Designing a nanobody against a Micromonosporaceae thioredoxin domain-containing protein

Target sequence: MRKAALLLVLLLAGCSTDPPAVDPSPSTVVPFAGCAGLGPGQAELPEVSLPCFAGGESVQMRQLRGPAVVNFWASWCEPCRAELPAFQRLSELNRVSVVGVATDDRRESAIALADDLGLKIPTLFDSSGELRRALGEPNLPLTLFIDSSGKVTKYVGPALTDEKLAELVRERLGVA

Starting nanobody: EVQLVESGGGLVQAGGSLRLSCVASGITISDDALAWYRQPPGNERDWVATIKDDYLNYADSVKGRFTVSRDNAKNTLYLQMNSLEPEDTATYYCWDHDEPIWGQGTLVTVSS

Backbone model:
């Protein structure tokens, strides 16, 4: 019994010593690109740090590099759902940094919407709405424009189309 | 076991008012993102209104006429519909984004 028990413990330890099953790719669970390359920069934003949805280190909002477009959305926000494809298409042009903030939302619900829309932009997760509240903005959708000097302007209004978004990027960021 | 049950629909003349109720059972809706949708005869479901914490938003076609609200003690979502128009004729559904289920709907008919 003691020999068999010791051998069973060693065999169980040996059988249970599969390498720790570490998923080396958290991004295979989420549709979003990583947040590397969003900084270093200087942005006139609140002192808030948000986790990157795809993993890695948290992103400090004040260190975002302009020119950049930051879009706040939630899966339950119908106007957000309507405009998000325009931000995905803008990101694909590679002319400005495009960043999502999934705010006031559940992780699973945000992922489901991103999968449904084919949304892949680097996205920060703010489940409690800390950044949106620090900005004093009660409504969604919200879009920030960070210029190359770090100055920030807001857009709050009807869902953005490709045409209106391109107009705002040109006007506020000087990017064609 | 989880159910959303809409009520309060009926026939009303244009310019009139109705209040719809959606009672939830099997879940607590106090923290959920909740919405009203409507399906006009022969058409797709259209979004009407959403409530999440202090966030309230409405489709342009109903803004100023409809008010969404919630009574957490009664586990109930409401839609107050004023200044009804014939174009508001639809089956109205409540929706819980955090527990994605549909109710059976309640029919609203607005006569001209």
């Amino acid at each position: 019994m003691r020999k068999a028990a010791l051998l069973l413990v060693l065999l169980l330890a040996g059988c249970s010593t599969d390498p720790p099953a570490v998923d080396p790719s958290p991004s295979t669970v989420v549709p979003f690109a990583g947040c590397a390359g969003l900084g270093p920069g200087q942005a006139e934003l609140p002192e808030v740090s948000l986790p990157c949805f795809a993993g890695g280190e948290s992103v400090q909002m004040r260190q975002l590099r302009g020119p950049a477009v930051v879009n706040f959305w939630a899966s339950w926000c119908e106007p957000c759902r309507a405009e998000l494809p325009a931000f995905q298409r803008l990101s694909e042009l590679n002319r400005v940094s495009v960043v999502g903030v999934a705010t006031d939302d559940r992780r699973e619900s945000a992922i489901a919407l991103a999968d449904d829309l084919g949304l892949k932009i680097p996205t920060l997760f703010d489940s409690s709405g800390e950044l949106r509240r620090a900005l004093g903005e009660p409504n969604l959708p919200l879009t920030l424009f960070i210029d190359s000097s770090g100055k920030v302007t807001k857009y709050v209004g009807p869902a953005l189309t490709d045409e209106k978004l391109a107009e705002l990027v040109r006007e506020r960021l000087g990017v064609a | 076991e989880v159910q959303l049950v809409e009520s309060g629909g009926g026939l009303v003349q244009a310019g009139g008012s109705l209040r719809l109720s959606c009672v939830a059972s099997g879940i607590t809706i106090s923290d959920d993102a909740l919405a009203w949708y409507r399906q006009p005869p022969g058409n797709e479901r259209d979004w009407v209104a959403t409530i999440k914490d202090d966030y309230l938003n409405y489709a342009d076609s109903v803004k100023g006429r409809f008010t969404v609200s919630r009574d957490n003690a009664k586990n109930t979502l409401y839609l107050q519909m004023n200044s009804l128009e014939p174009e508001d004729t639809a089956t109205y559904y409540c929706w819980d984004h955090d527990e994605p289920i549909w109710g059976q709907g309640t029919l609203v008919t607005v006569s001209s």

The site centres on W76, in a target loop, which meets binder A33 (CDR1), K52 and Y55 (CDR2), and H97 (CDR3). Binder framework residues Y37 and W47 engage a target helix around E78 and P79, while binder D98 rests against target R106.

Residues are numbered sequentially along each chain, without an antibody numbering scheme. All structures and binding changes here are computed, with no measurement to confirm them. Each candidate is made from, and compared with, the best design so far, called the baseline.

Q: Binder D98 lies against target R106. What does D98N do?

A: The mutation is predicted to be neutral, so the baseline stands. N98 hydrogen-bonds to R106, perhaps making up for the lost charge attraction.

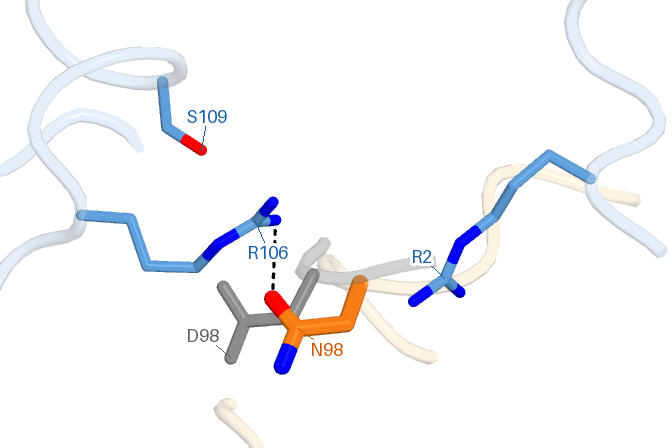
D98N beside target R106 and S109, with the old side chain gray, the new one orange and target residues blue. Only one of the repeated predictions is pictured each time, with dashes for its possible hydrogen bonds; a bond that most other predictions lack is treated as absent in the text.

Q: Binder Y55 sits against target W76 and L140. What follows from Y55E?

A: It is predicted to weaken binding greatly and is dropped. No reliable bound arrangement emerges. A carboxylate probably suits these hydrophobic neighbours poorly.

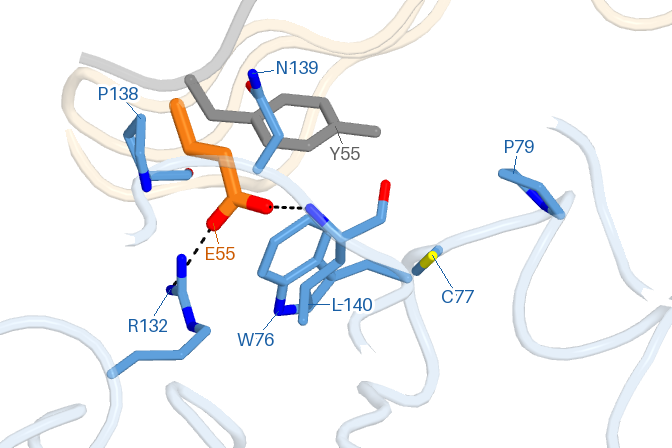
Y55E with target W76, R132 and L140.

Q: In CDR2, binder T50 grazes target W76, while Y55 contacts target W76 and L140. How do T50K and Y55L fare together?

A: The modelled interaction gets much weaker, and the pair is set aside. The nanobody cannot be placed with confidence, and this candidate alone cannot tell us which mutation is responsible.

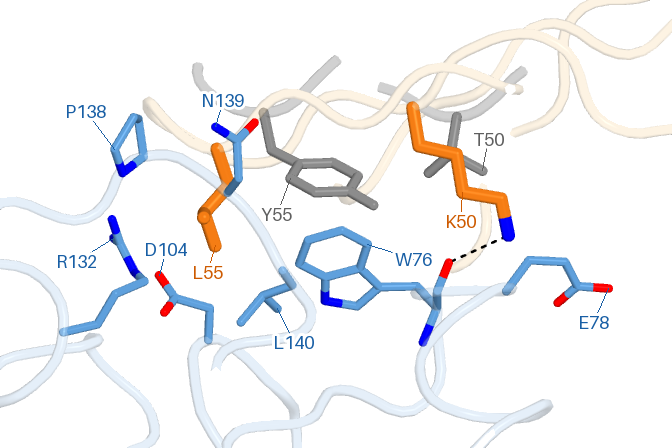
T50K and Y55L with target W76, E78 and L140.

Q: What if Y55W enlarges the binder ring that meets target W76 and L140?

A: This is predicted to impair binding, so Y55 stays. W55 keeps both contacts and adds target C77 and N139. The contacts do not explain the loss, though the larger ring may fit awkwardly.

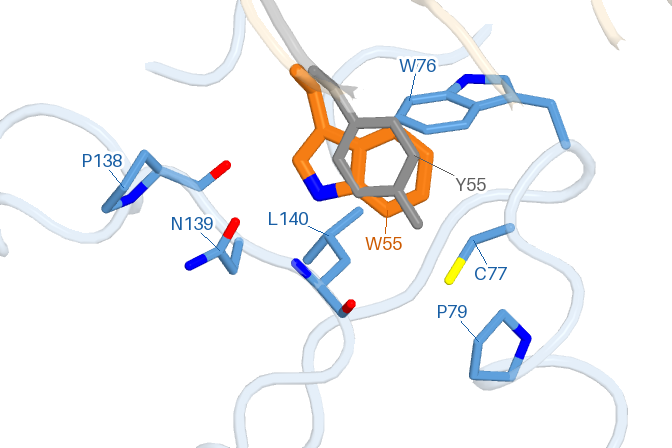
Y55W among target W76, C77, N139 and L140.

Q: Binder A33 puts its methyl group against target W76. What is the effect of A33M?

A: It is predicted to be highly deleterious and is discarded. There is no trustworthy model of the complex, but methionine plausibly needs more room than W76 leaves.

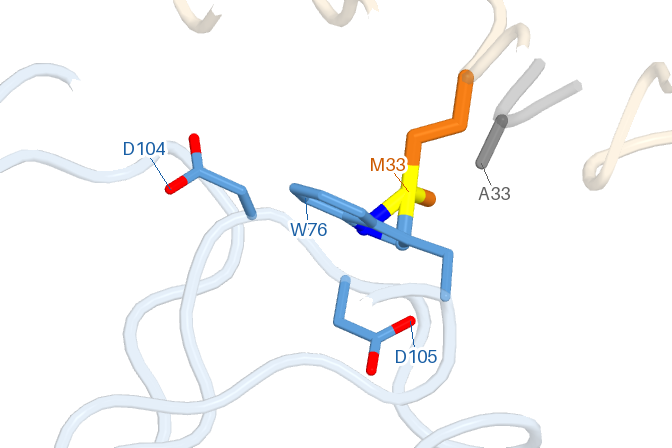
A33M near target W76, D104 and D105.

Q: Binder D98 contacts target R106. How does D98Y compare?

A: D98Y is predicted to strengthen binding and enters the baseline. Y98 lies against target R106 and S109 and hydrogen-bonds to target D105, while binder D32 in CDR1 gains a salt bridge to R106. Tyrosine likely suits this polar patch by combining a broad face for arginine with a hydrogen-bonding tip.

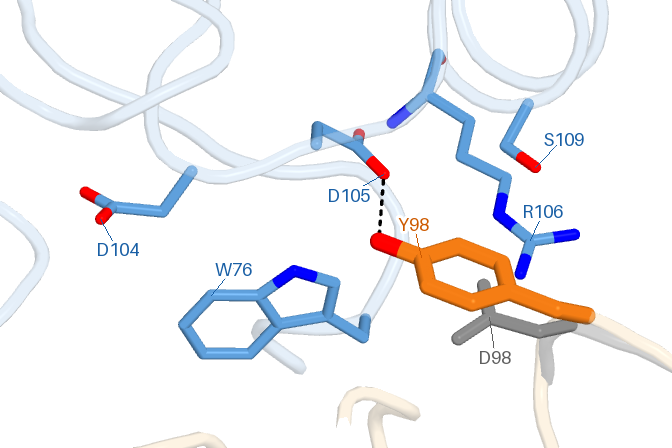
D98Y with target D105, R106 and S109.

Q: Binder Y55 touches target W76 and L140. With Y98 in place, what does Y55L do alone?

A: The modelled interaction gets much stronger, and L55 is carried forward. The nanobody shifts, bringing L55 against target W76, D104, R132, P138, N139 and L140. Binder T50 now presses on W76 and binder N57 hydrogen-bonds to the L140 backbone, although binder D54 approaches the similarly charged D104.

A compact, branched hydrophobic side chain seems to settle here better than an aromatic ring. The result also points to T50K as the problem in the earlier pair, though that candidate lacked Y98.

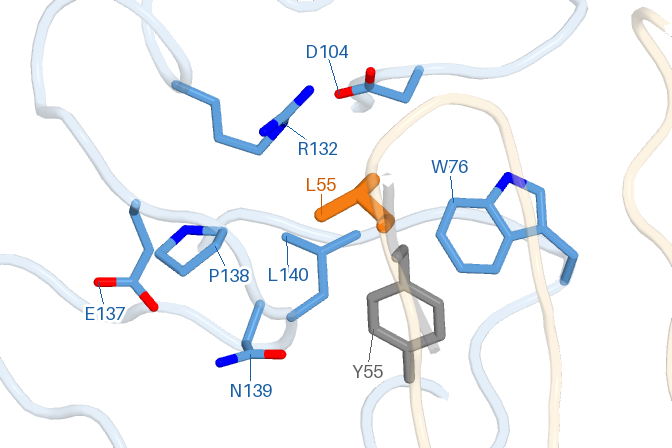
Y55L among target W76, D104, R132, P138, N139 and L140.

Q: Binder L56 in CDR2 only brushes target P138 and N139. What about L56I?

A: Predicted binding is essentially unchanged, and L56 remains. The nanobody moves, and I56 just skims N139, suggesting that this side chain contributes little.

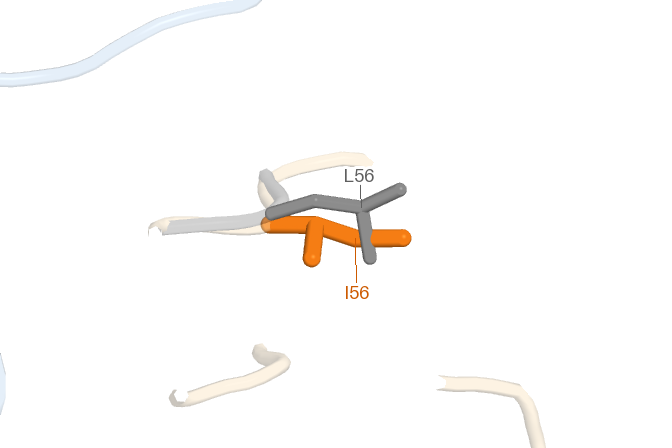
L56I, with the old binder overlaid on the new pose and no target residue near enough to draw.

Q: Binder A33 rests on target W76. What happens with A33W?

A: The mutation is predicted to be very harmful, so alanine stays. No dependable pose is found. As with methionine, the likely cause is too much bulk beside W76.

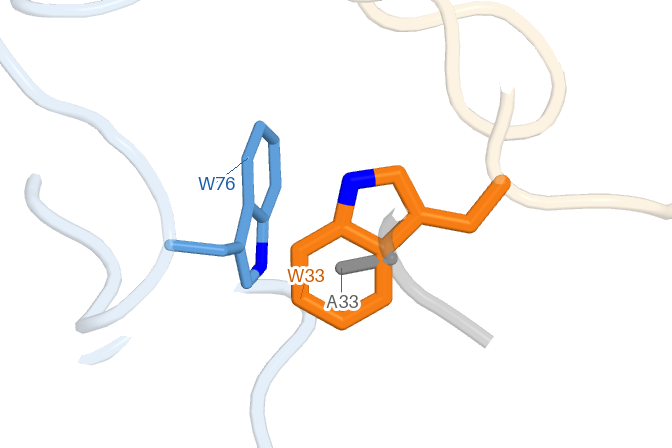
A33W beside target W76.

Q: Binder H97 hydrogen-bonds to target S75 and lies against both S75 and W76. How does H97V fare?

A: It is predicted to impair binding severely and is not kept. V97 still touches W76 but loses S75, the nanobody shifts, and binder Y98 parts from target S109. Histidine's polar ring may anchor CDR3 in a way that valine cannot.

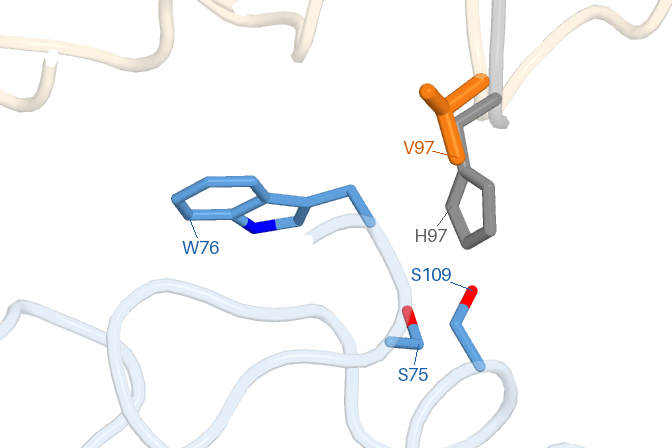
H97V with target S75, W76 and S109.

Q: Binder L55 sits among target W76, D104, R132 and P138 to L140. What does L55E change?

A: The modelled interaction gets far weaker, and leucine is retained. In a shifted pose, E55 touches target W76, N139 and L140, forms a salt bridge with R132 and hydrogen-bonds to the L140 backbone. Binder T50 loses W76, while binder D54 leaves D104 and loses its own salt bridge to R132. The new polar bonds probably cannot repay the cost of burying a charge and giving up leucine's fit.

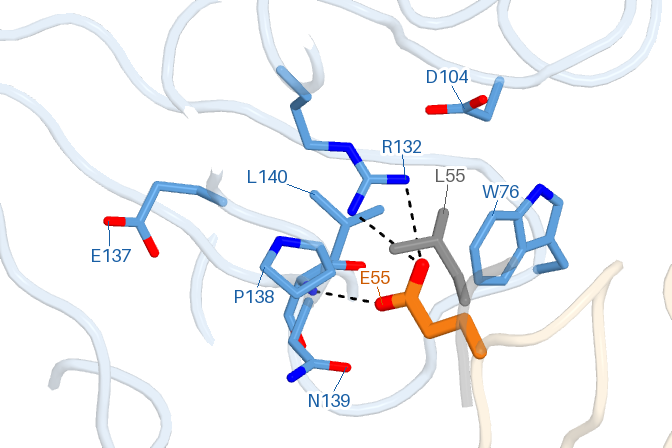
L55E among target W76, R132, N139 and L140.

Q: Binder L56 makes glancing contact with target P138 and N139. What comes of L56S?

A: It is predicted to be harmless but brings no gain, leaving the baseline as it is. S56 only grazes N139. Tolerance of both serine and isoleucine fits a position at the edge of the interface.

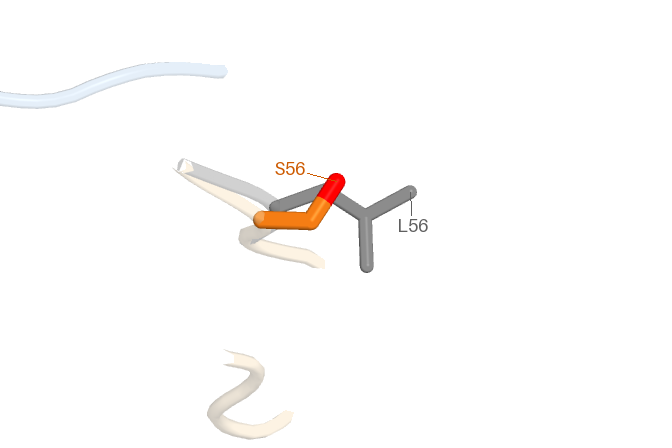
L56S, with no target residue close enough to show.

Q: In CDR2, binder D54 forms salt bridges with target R132 and R133 but lies near target D104, and binder N57 hydrogen-bonds to the target L140 backbone. What do D54S and N57L do together?

A: The pair is predicted to improve binding, and both join the baseline. The nanobody repositions, with L57 against target W76, C77 and L140, and S54 making no lasting contact. Added hydrophobic burial, relief of repulsion from D104, or both may outweigh the lost polar bonds. Neither mutation is tested alone, so the credit cannot be assigned.

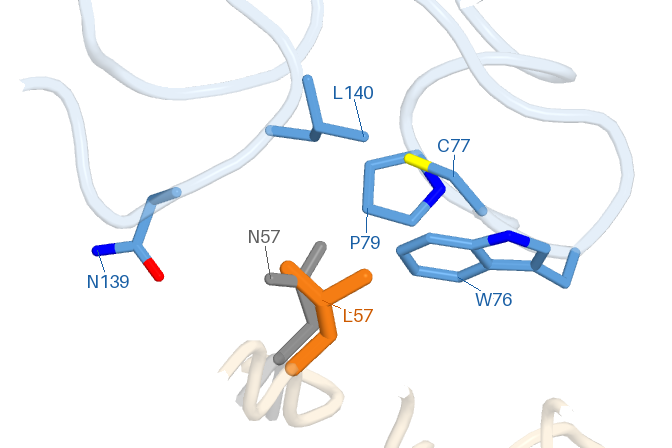
N57L with target W76, C77 and L140.

Q: Binder Y98 hydrogen-bonds to target D105 and the R106 backbone, and leans on target R106 and S109. What results from Y98H?

A: The change is predicted to weaken binding, so tyrosine stays. In an altered pose, H98 touches and hydrogen-bonds to R106 but loses D105 and S109. The smaller ring apparently cannot span the patch.

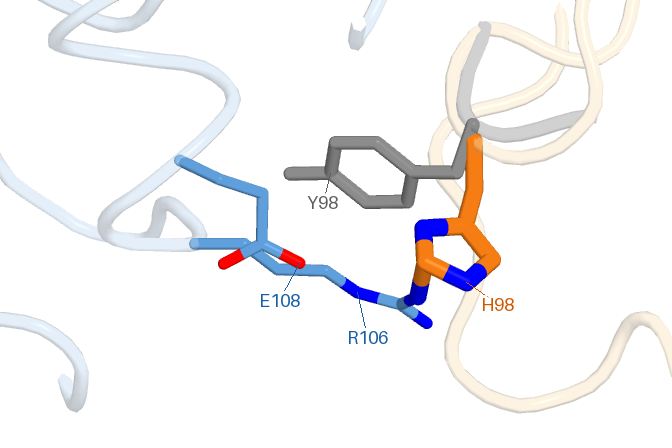
Y98H near target R106 and E108, with the old binder overlaid on the new pose.

Q: Binder T50 lies against target W76. What does T50A do?

A: It is predicted to be neutral, and T50 is kept. A50 also contacts W76, so threonine's hydroxyl appears dispensable.

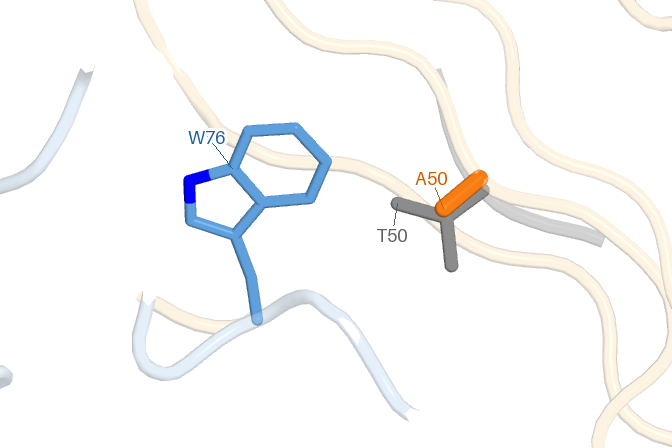
T50A beside target W76.

The best design overall carries D54S, Y55L, N57L and D98Y. Its interface is modelled with confidence, and it is predicted to bind much more strongly than the starting nanobody.

Final sequence: EVQLVESGGGLVQAGGSLRLSCVASGITISDDALAWYRQPPGNERDWVATIKDSLLLYADSVKGRFTVSRDNAKNTLYLQMNSLEPEDTATYYCWDHYEPIWGQGTLVTVSS

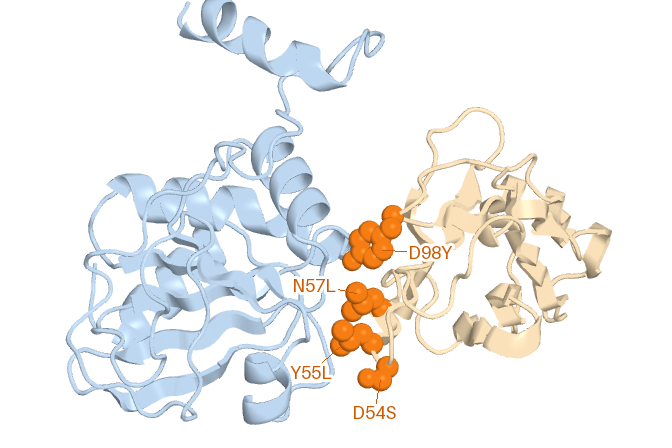
The whole final complex, with the target pale blue, the binder pale orange and side chains that differ from the start as orange spheres.

The predictions favor a binder that encloses target W76 without crowding it. That means alanine at binder position 33, a small residue at 50, and leucine at 55 to reach from W76 to the target loop around P138. Leucine at 57, against target C77 and L140, is favored in combination with serine at 54, while position 56 tolerates change.

Around this core, the models favor H97 to hydrogen-bond to target S75, and Y98 to span target D105, R106 and S109. Binder D32 pairs with R106, K52 flanks W76, and Y37 and W47 hold the target helix at E78, though none of these four is varied. The predictions argue against bulk at 33, a negative charge or large ring at 55, valine at 97, a shorter side chain at 98 and, less certainly, lysine at 50.